The target is thioredoxin from Tindallia, possibly one domain of the full protein. Its binding site centres on an exposed strand, flanked by loops and helices that carry both hydrophobic and charged side chains.

Target sequence: MIKINTMKMWEACIEKQRIAMLYIGVTSCNVCHAMKPKIEKEMEKDPKVGIFEVNLDEIPEISGKHLVFAVPTLILFCQGKEIYRASRFIDIKELGMRLKVEVER

Starting binder, a 94-residue miniprotein: GIKARIFVNLKKGSVSFYVDLPDEEREALSELAAGMALILMIADKPGLTPEETRDALLEFMKSFVKKNPGIDVAKELLAQFEAQEGDEIDMIVN

In silico complex, binder last:
């Protein structure tokens, strides 16, 4: 995953990708840390998807921008528009099936 | 095809959301899903039962529909939430 360090960086990254994934967590979130390697392994299958991570402790503005009030949260964007979101627990099988559909469009 | 889906697992405390709708409805449903996720996070700390959590989600969805009367897809999702029982609630609008 590419770490997003500023809101400006995020805005540039999302503009450049047809399909972007944003993984949102906080430092104190053990579930966020445990889910990350599982998501990375699943995402290796889809090299056309931009995969990004943000820590809300570092960029709290993401919470207001994307309406993120629970962690972990994973959001898929197609052409900059949200098409999928999962919060608190990320079902890797559900994510993989959604990505397959969107990549093949 | 599917226009919107919200899937809630009350046992795991998770919500997922898919949308293929114009901007106004898409943004409203993102707001609905985000609010449901917040309720699931809050319910986890005091150890609410799945039934108590379901009731909290139901009251939130009713309030959301009342505050957003022009968002018909939200009304359909609410109706499907009310029609389902158990720990998994799968709301799909075609």
């Amino acid at each position: 995953m590419i770490k997003i360090n500023t809101m400006k960086m995020w805005e540039a990254c999302i503009e450049k990708q047809r399909i972007a994934m944003l993984y949102i967590g906080v430092t104190s979130c053990n579930v966020c840390h445990a889910m990350k390697p599982k998501i990375e392994k699943e995402m290796e299958k889809d090299p056309k998807v931009g995969i990004f991570e943000v820590n809300l402790d570092e960029i709290p503005e993401i919470s207001g921008k994307h309406l993120v009030f629970a962690v972990p949260t994973l959001i898929l964007f197609c052409q900059g528009k949200e098409i999928y979101r999962a919060s608190r627990f990320i079902d890797i099988k559900e994510l993989g099936m959604r990505l397959k559909v969107e990549v093949e469009r | 095809g599917i226009k919107a889906r919200i899937f809630v697992n009350l046992k795991k405390g998770s919500v997922s959301f898919y949308v293929d709708l114009p901007d106004e409805e898409r943004e409203a449903l993102s707001e609905l899903a985000a609010g449901m996720a917040l309720i699931l996070m809050i319910a986890d700390k005091p150890g609410l039962t799945p039934e108590e959590t379901r009731d909290a989600l139901l009251e939130f969805m009713k309030s959301f529909v009342k505050k957003n009367p022009g968002i018909d897809v939200a009304k359909e999702l609410l109706a499907q939430f009310e029609a389902q029982e158990g720990d998994e609630i799968d709301m799909i609008v075609n």

The binder's second strand pairs with target I83, R85 and S87, while its first helix lies across target L67, F69 and A70. Residues discussed below belong to the target if numbered above 60, and otherwise to the binder unless stated. All structures and outcomes here are computed, and none is measured. Each trial modifies the baseline, the best design so far.

Trial 1 is K12E/A37L. Loop residue K12 rests on target F89, and A37, in the first helix, grazes A70, S87 and R88. The variant greatly reduces predicted binding. No reliable pose emerges. Leucine may crowd a tight spot, though the charge reversal could also matter.

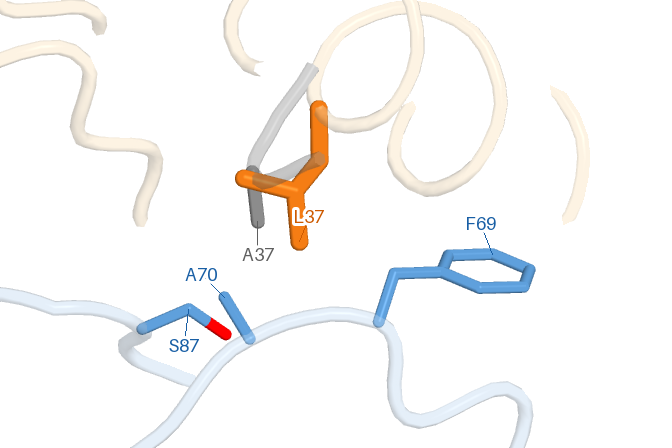
A37L near target F69, A70 and S87, with the old side chain gray, the new one orange and target residues blue. Throughout, dashed lines are the polar contacts of just the one model drawn; the description keeps to bonds found in a majority of the models.

Trial 2 is D23T/L40P, both in the first helix. D23 forms a salt bridge with target K81, and L40 brushes R88. With this pair, modelled binding weakens sharply. The complex has no dependable pose. Threonine cannot keep the salt bridge, and proline probably disrupts the helix.

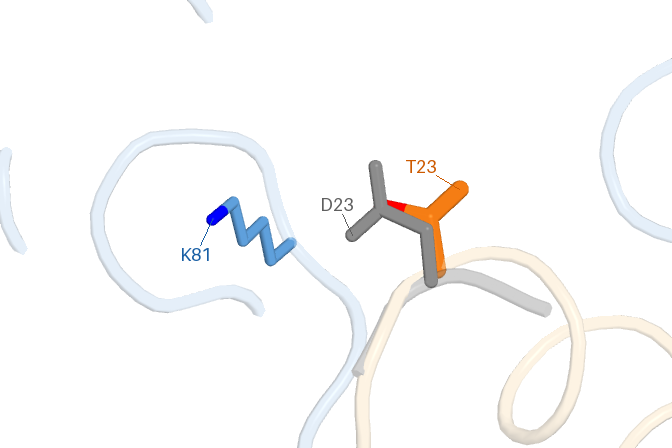
D23T beside target K81.

Trial 3 is A33D/A34M/A37F/M41Y, along the same helix. A33 and A37 touch the target lightly, A34 sits against L67 and F69, and M41 against A70 and R88. The predicted effect is a large loss. No convincing pose forms, perhaps because the enlarged side chains hold the helix off the target.

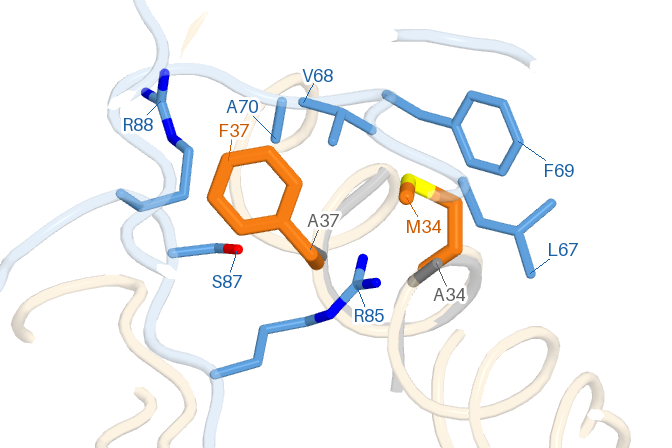
A34M and A37F, laid onto the earlier pose, near target L67, F69, A70, R85 and R88.

Trial 4 is S30K/M41D. S30 hydrogen-bonds to target E82, and M41 lies against A70 and R88. The computed verdict is a gain, so this becomes the baseline. K30 packs against E82, while D41 keeps the A70 contact and forms a salt bridge with R88. The backbone of G13 also gains a hydrogen bond to R88. Better charge matching is a plausible reason, though neither replacement is tested alone.

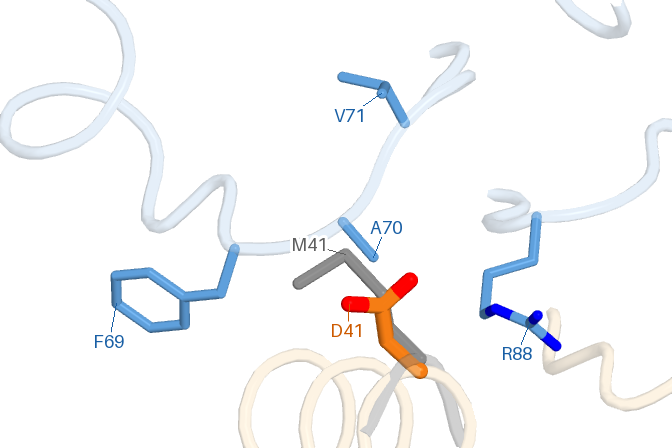
M41D near target F69, A70, V71 and R88.

Trial 5 is K12Y/V15F/D23E/A37E. K12 rests on target F89, V15 pairs with the S87 backbone, D23 bridges to K81, and A37 makes only light contact. The binding prediction is strongly unfavorable. F15 and E23 keep the old interactions, and E37 reaches F69, R85 and S87. However, Y12 leaves F89, the G13 hydrogen bond goes, and F17 loses its packing. The bigger side chains may gain contacts by displacing existing ones.

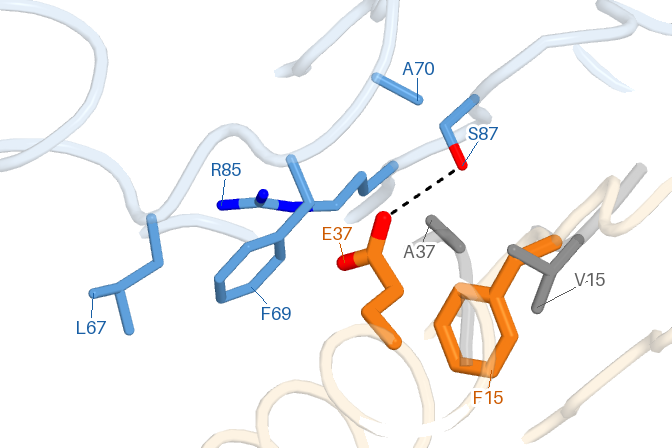
A37E and V15F near target L67, F69, A70, R85 and S87.

Trial 6 is R5W/G13E/D23N/R26T. R5, on the first strand, forms a salt bridge with target E94, and G13 bonds to R88. D23 and R26 meet K81, with R26 also bonding to the E82 backbone. According to the prediction, the variant is far worse at holding the target. E13 adds a salt bridge to R88, but W5 merely packs on E94, N23 only hydrogen-bonds to K81, and T26 loses the E82 bond. The lost polar anchors probably outweigh the new one.

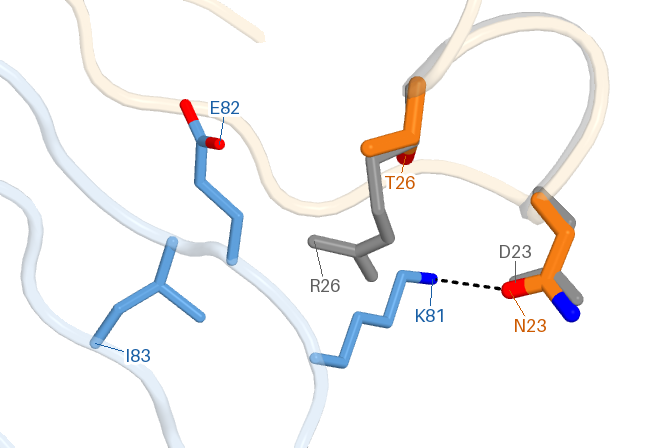
R26T and D23N beside target K81, E82 and I83.

Trial 7 is R5S/E31P. R5 pairs with target E94, and helix residue E31 skims L67. These replacements greatly reduce expected binding. S5 now only grazes the target's V31, P31 makes no lasting contact, and F17 loses its packing. The binder appears to shift, plausibly through the missing salt bridge or a proline-distorted helix.

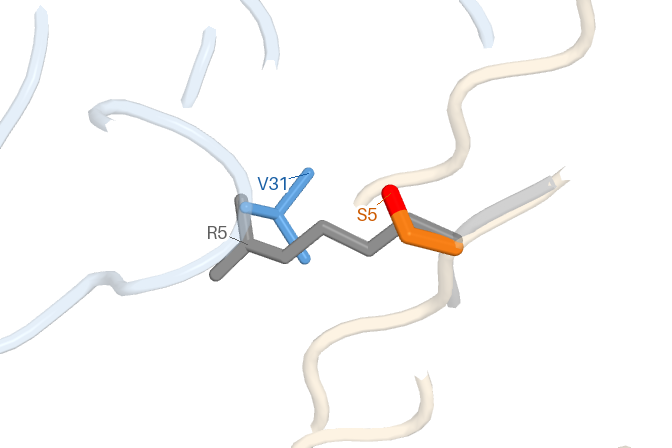
R5S near target V31, with the old binder laid onto the new pose.

Trial 8 is F17E/L40F. F17 pairs with the target R85 backbone and lies against E82 and R85, while L40 brushes R88. With these replacements, predicted binding falls steeply. Neither new residue keeps steady contact, and V19, R26 and D41 lose packing too. Repulsion between E17 and E82 may unseat the strand, though L40F could contribute.

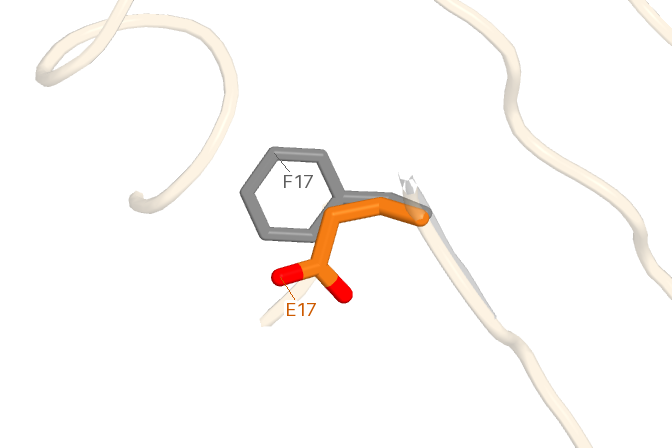
F17E, with the old binder laid onto the new pose and no target residue close enough to draw.

Trial 9 is G13Q/V19M, at either end of the pairing strand. G13 bonds to target R88, and V19 both pairs with and packs against I83. The modelled effect is weaker binding. M19 keeps the I83 contacts, but Q13 loses the R88 bond and F17 slips off E82. Glutamine may seat this end of the strand less well.

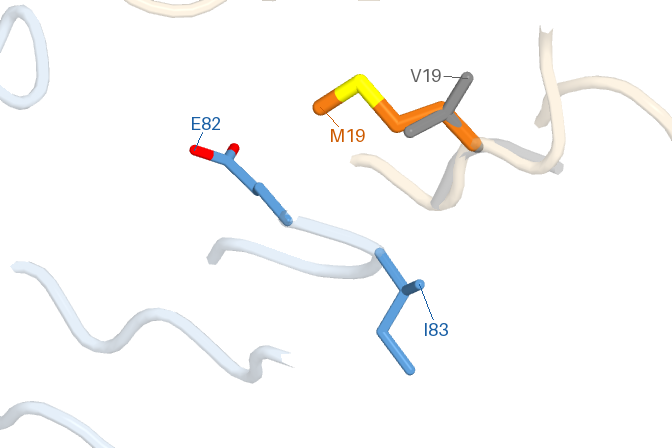
V19M beside target E82 and I83.

Trial 10 is A33T/G35L/D44E/E59K. Of the old residues only D44 has steady contact, packing against target R88 and forming a salt bridge with it. The computed result is a gain, and all four replacements enter the baseline. L35 packs on F69, E44 keeps the salt bridge, T33 grazes R85, and K30 now also reaches H66 and L67. K59, in the second helix, makes no steady contact. Fuller hydrophobic cover of F69 is a likely contributor, as is the greater helix preference of leucine over glycine.

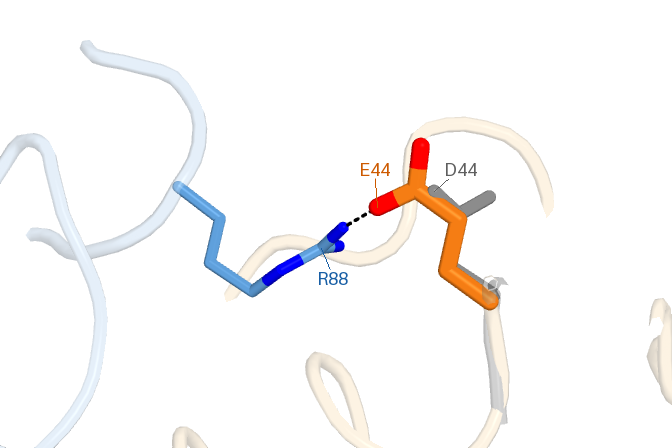
D44E beside target R88.

Trial 11 is Y18Q/D23Q/D41W/E44Y. Strand residue Y18 packs on target R98 and hydrogen-bonds to R105. D23 forms a salt bridge with K81, and D41 and E44 do so with R88. The predicted verdict is very unfavorable. Q18 touches Y84 and R98, and W41 spreads over F69, A70 and R88, but Q23 loses contact and Y44 hardly reaches R88. Extra packing seems unable to replace the acids facing these basic residues.

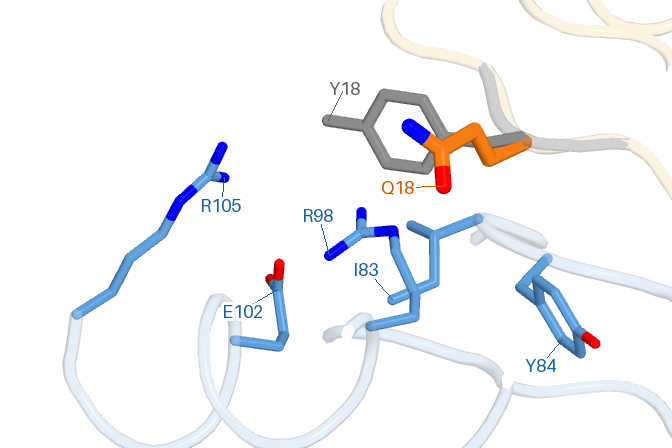
Y18Q near target Y84, R98, E102 and R105.

Trial 12 is F17L/A34D/A37L/E44D. F17 lies against target E82 and R85, A34 against L67 and F69, A37 makes glancing contact, and E44 pairs with R88. The prediction makes this binder much worse at holding the target. No trustworthy pose results. Aspartate against a hydrophobic patch is a likely cost, as is added bulk at position 37.

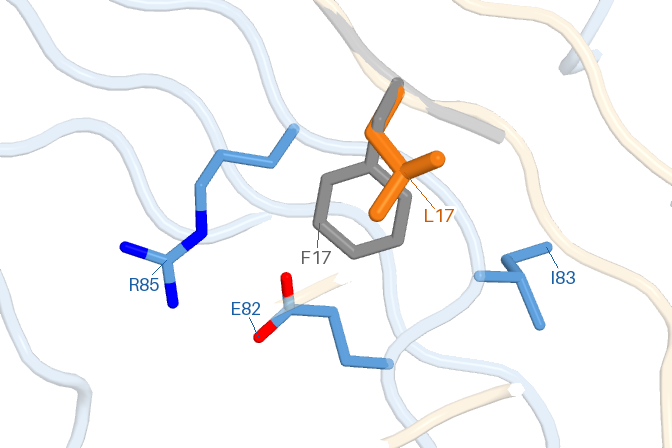
F17L near target E82, I83 and R85.

Trial 13 is R5I/Y18F. R5 pairs with target E94, and Y18 meets R98 and R105. The variant reduces predicted binding. I5 only brushes R98, and F18 keeps its R98 packing but has no hydroxyl for R105. Binder F7 now touches E94, which apparently does not make up for the lost polar interactions.

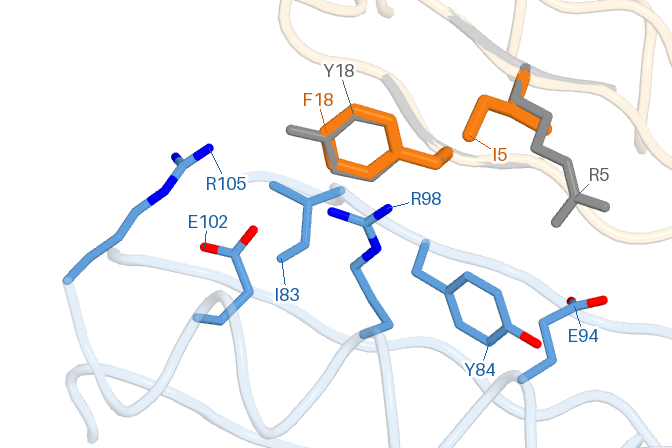
Y18F and R5I near target Y84, E94, R98 and R105.

Trial 14 is K12F/A34Y. K12 rests on target F89, and A34 on L67 and F69. With these aromatics, modelled binding weakens greatly. F12 trades the F89 contact for a backbone bond to R88, while Y34 still meets L67 and F69. Elsewhere, Y18 switches from R105 to E102, and S16 and R26 lose contacts. The larger rings may push the interface out of alignment.

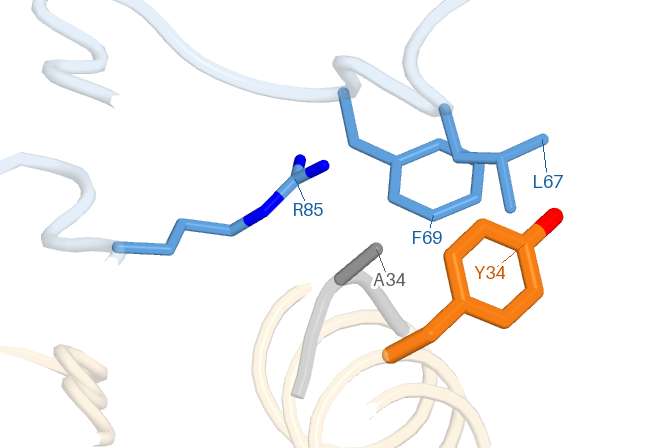
A34Y near target L67, F69 and R85.

Trial 15 is F17K/E44D. F17 packs against target E82 and R85, and E44 pairs with R88. Predicted binding is about the same, and the baseline stays. K17 keeps the backbone pairing and forms a salt bridge with E82, D44 still bridges to R88, and Y18 loses its R105 bond. Attraction to E82 may offset the lost ring packing and the nearby positive charge of R85.

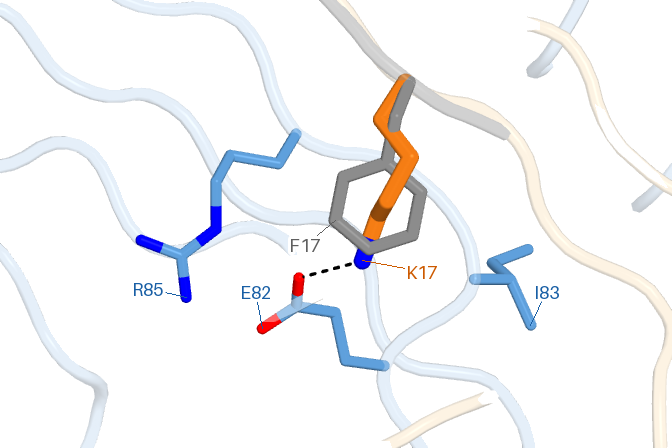
F17K near target E82, I83 and R85.

Trial 16 is E31D/E44D, which shortens two helix acids. E31 skims target L67, and E44 pairs with R88. The computed verdict is a loss. Both contacts persist, so they do not explain it. Aspartate's lower helix preference is one possibility.

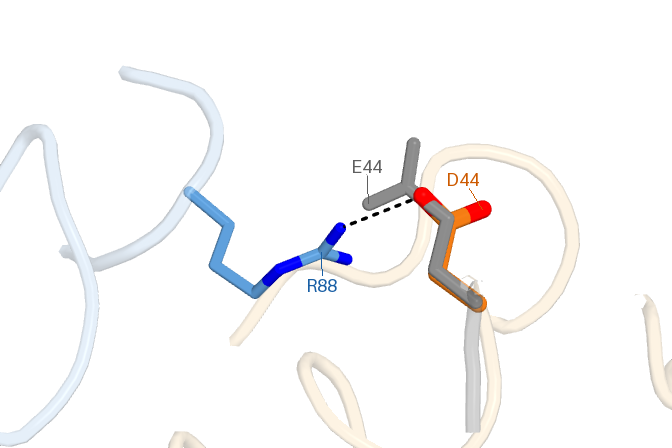
E44D beside target R88.

Trial 17 is F17R/V19T/K30A/E44D. F17 packs on target E82 and R85, V19 on I83, and K30 on H66, L67 and E82, while E44 pairs with R88. The binding prediction is unfavorable. R17 bridges to E82 much as lysine does, and D44 keeps its salt bridge. T19 retains backbone pairing but loses the I83 packing, and A30 barely reaches the target. That lost packing is the likelier cause.

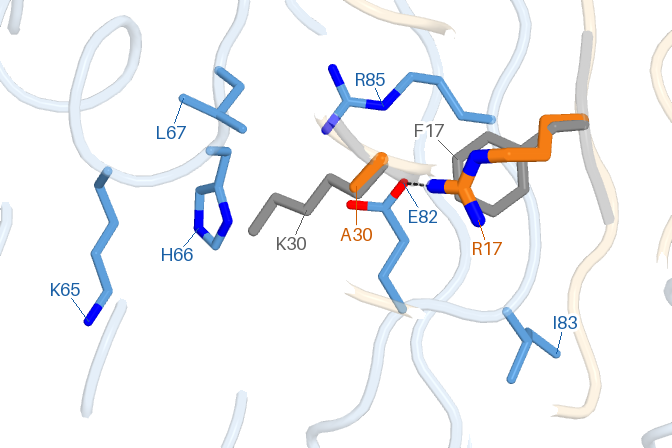
F17R and K30A near target H66, L67, E82, I83 and R85.

The best design is the trial 10 baseline, S30K/A33T/G35L/M41D/D44E/E59K relative to the start. It is predicted to bind far better than the starting binder, with a confidently modelled interface.

Final sequence: GIKARIFVNLKKGSVSFYVDLPDEEREALKELTALMALILDIAEKPGLTPEETRDALLKFMKSFVKKNPGIDVAKELLAQFEAQEGDEIDMIVN

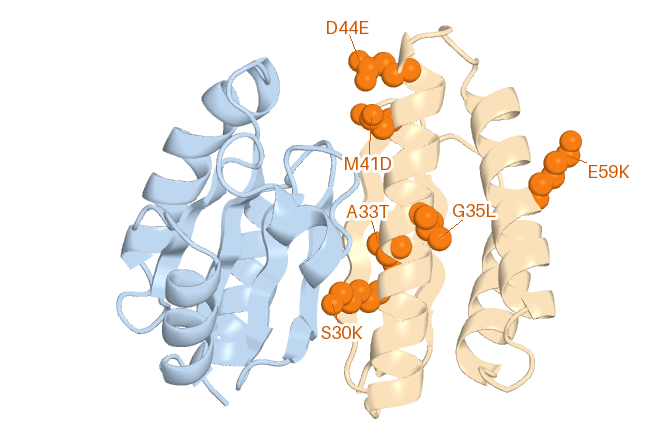
The final complex, with the target pale blue, the binder pale orange and side chains that differ from the start as orange spheres.

The predictions favor a binder whose strand pairs with target I83, R85 and S87 through positions 19, 17 and 15. Position 19 suits a hydrophobic side chain against I83, and position 17 suits phenylalanine, with lysine apparently tolerated. On the helix, they favor a small A34 against L67 and F69, leucines at 35 and 38 over F69, and a long K30 reaching H66, L67 and E82.

Around this core, they favor acids at 41 and 44 for R88 and at 23 for K81, arginine at 5 for E94, and tyrosine at 18 for R98 and R105. K12 against F89 and G13 beside R88 also look worth keeping. The patterns to avoid are larger side chains at 34 or 37, proline in the first helix, an acid at 17, and trading salt bridges for bulk. Because every trial combines replacements, each of these single-position preferences remains an inference.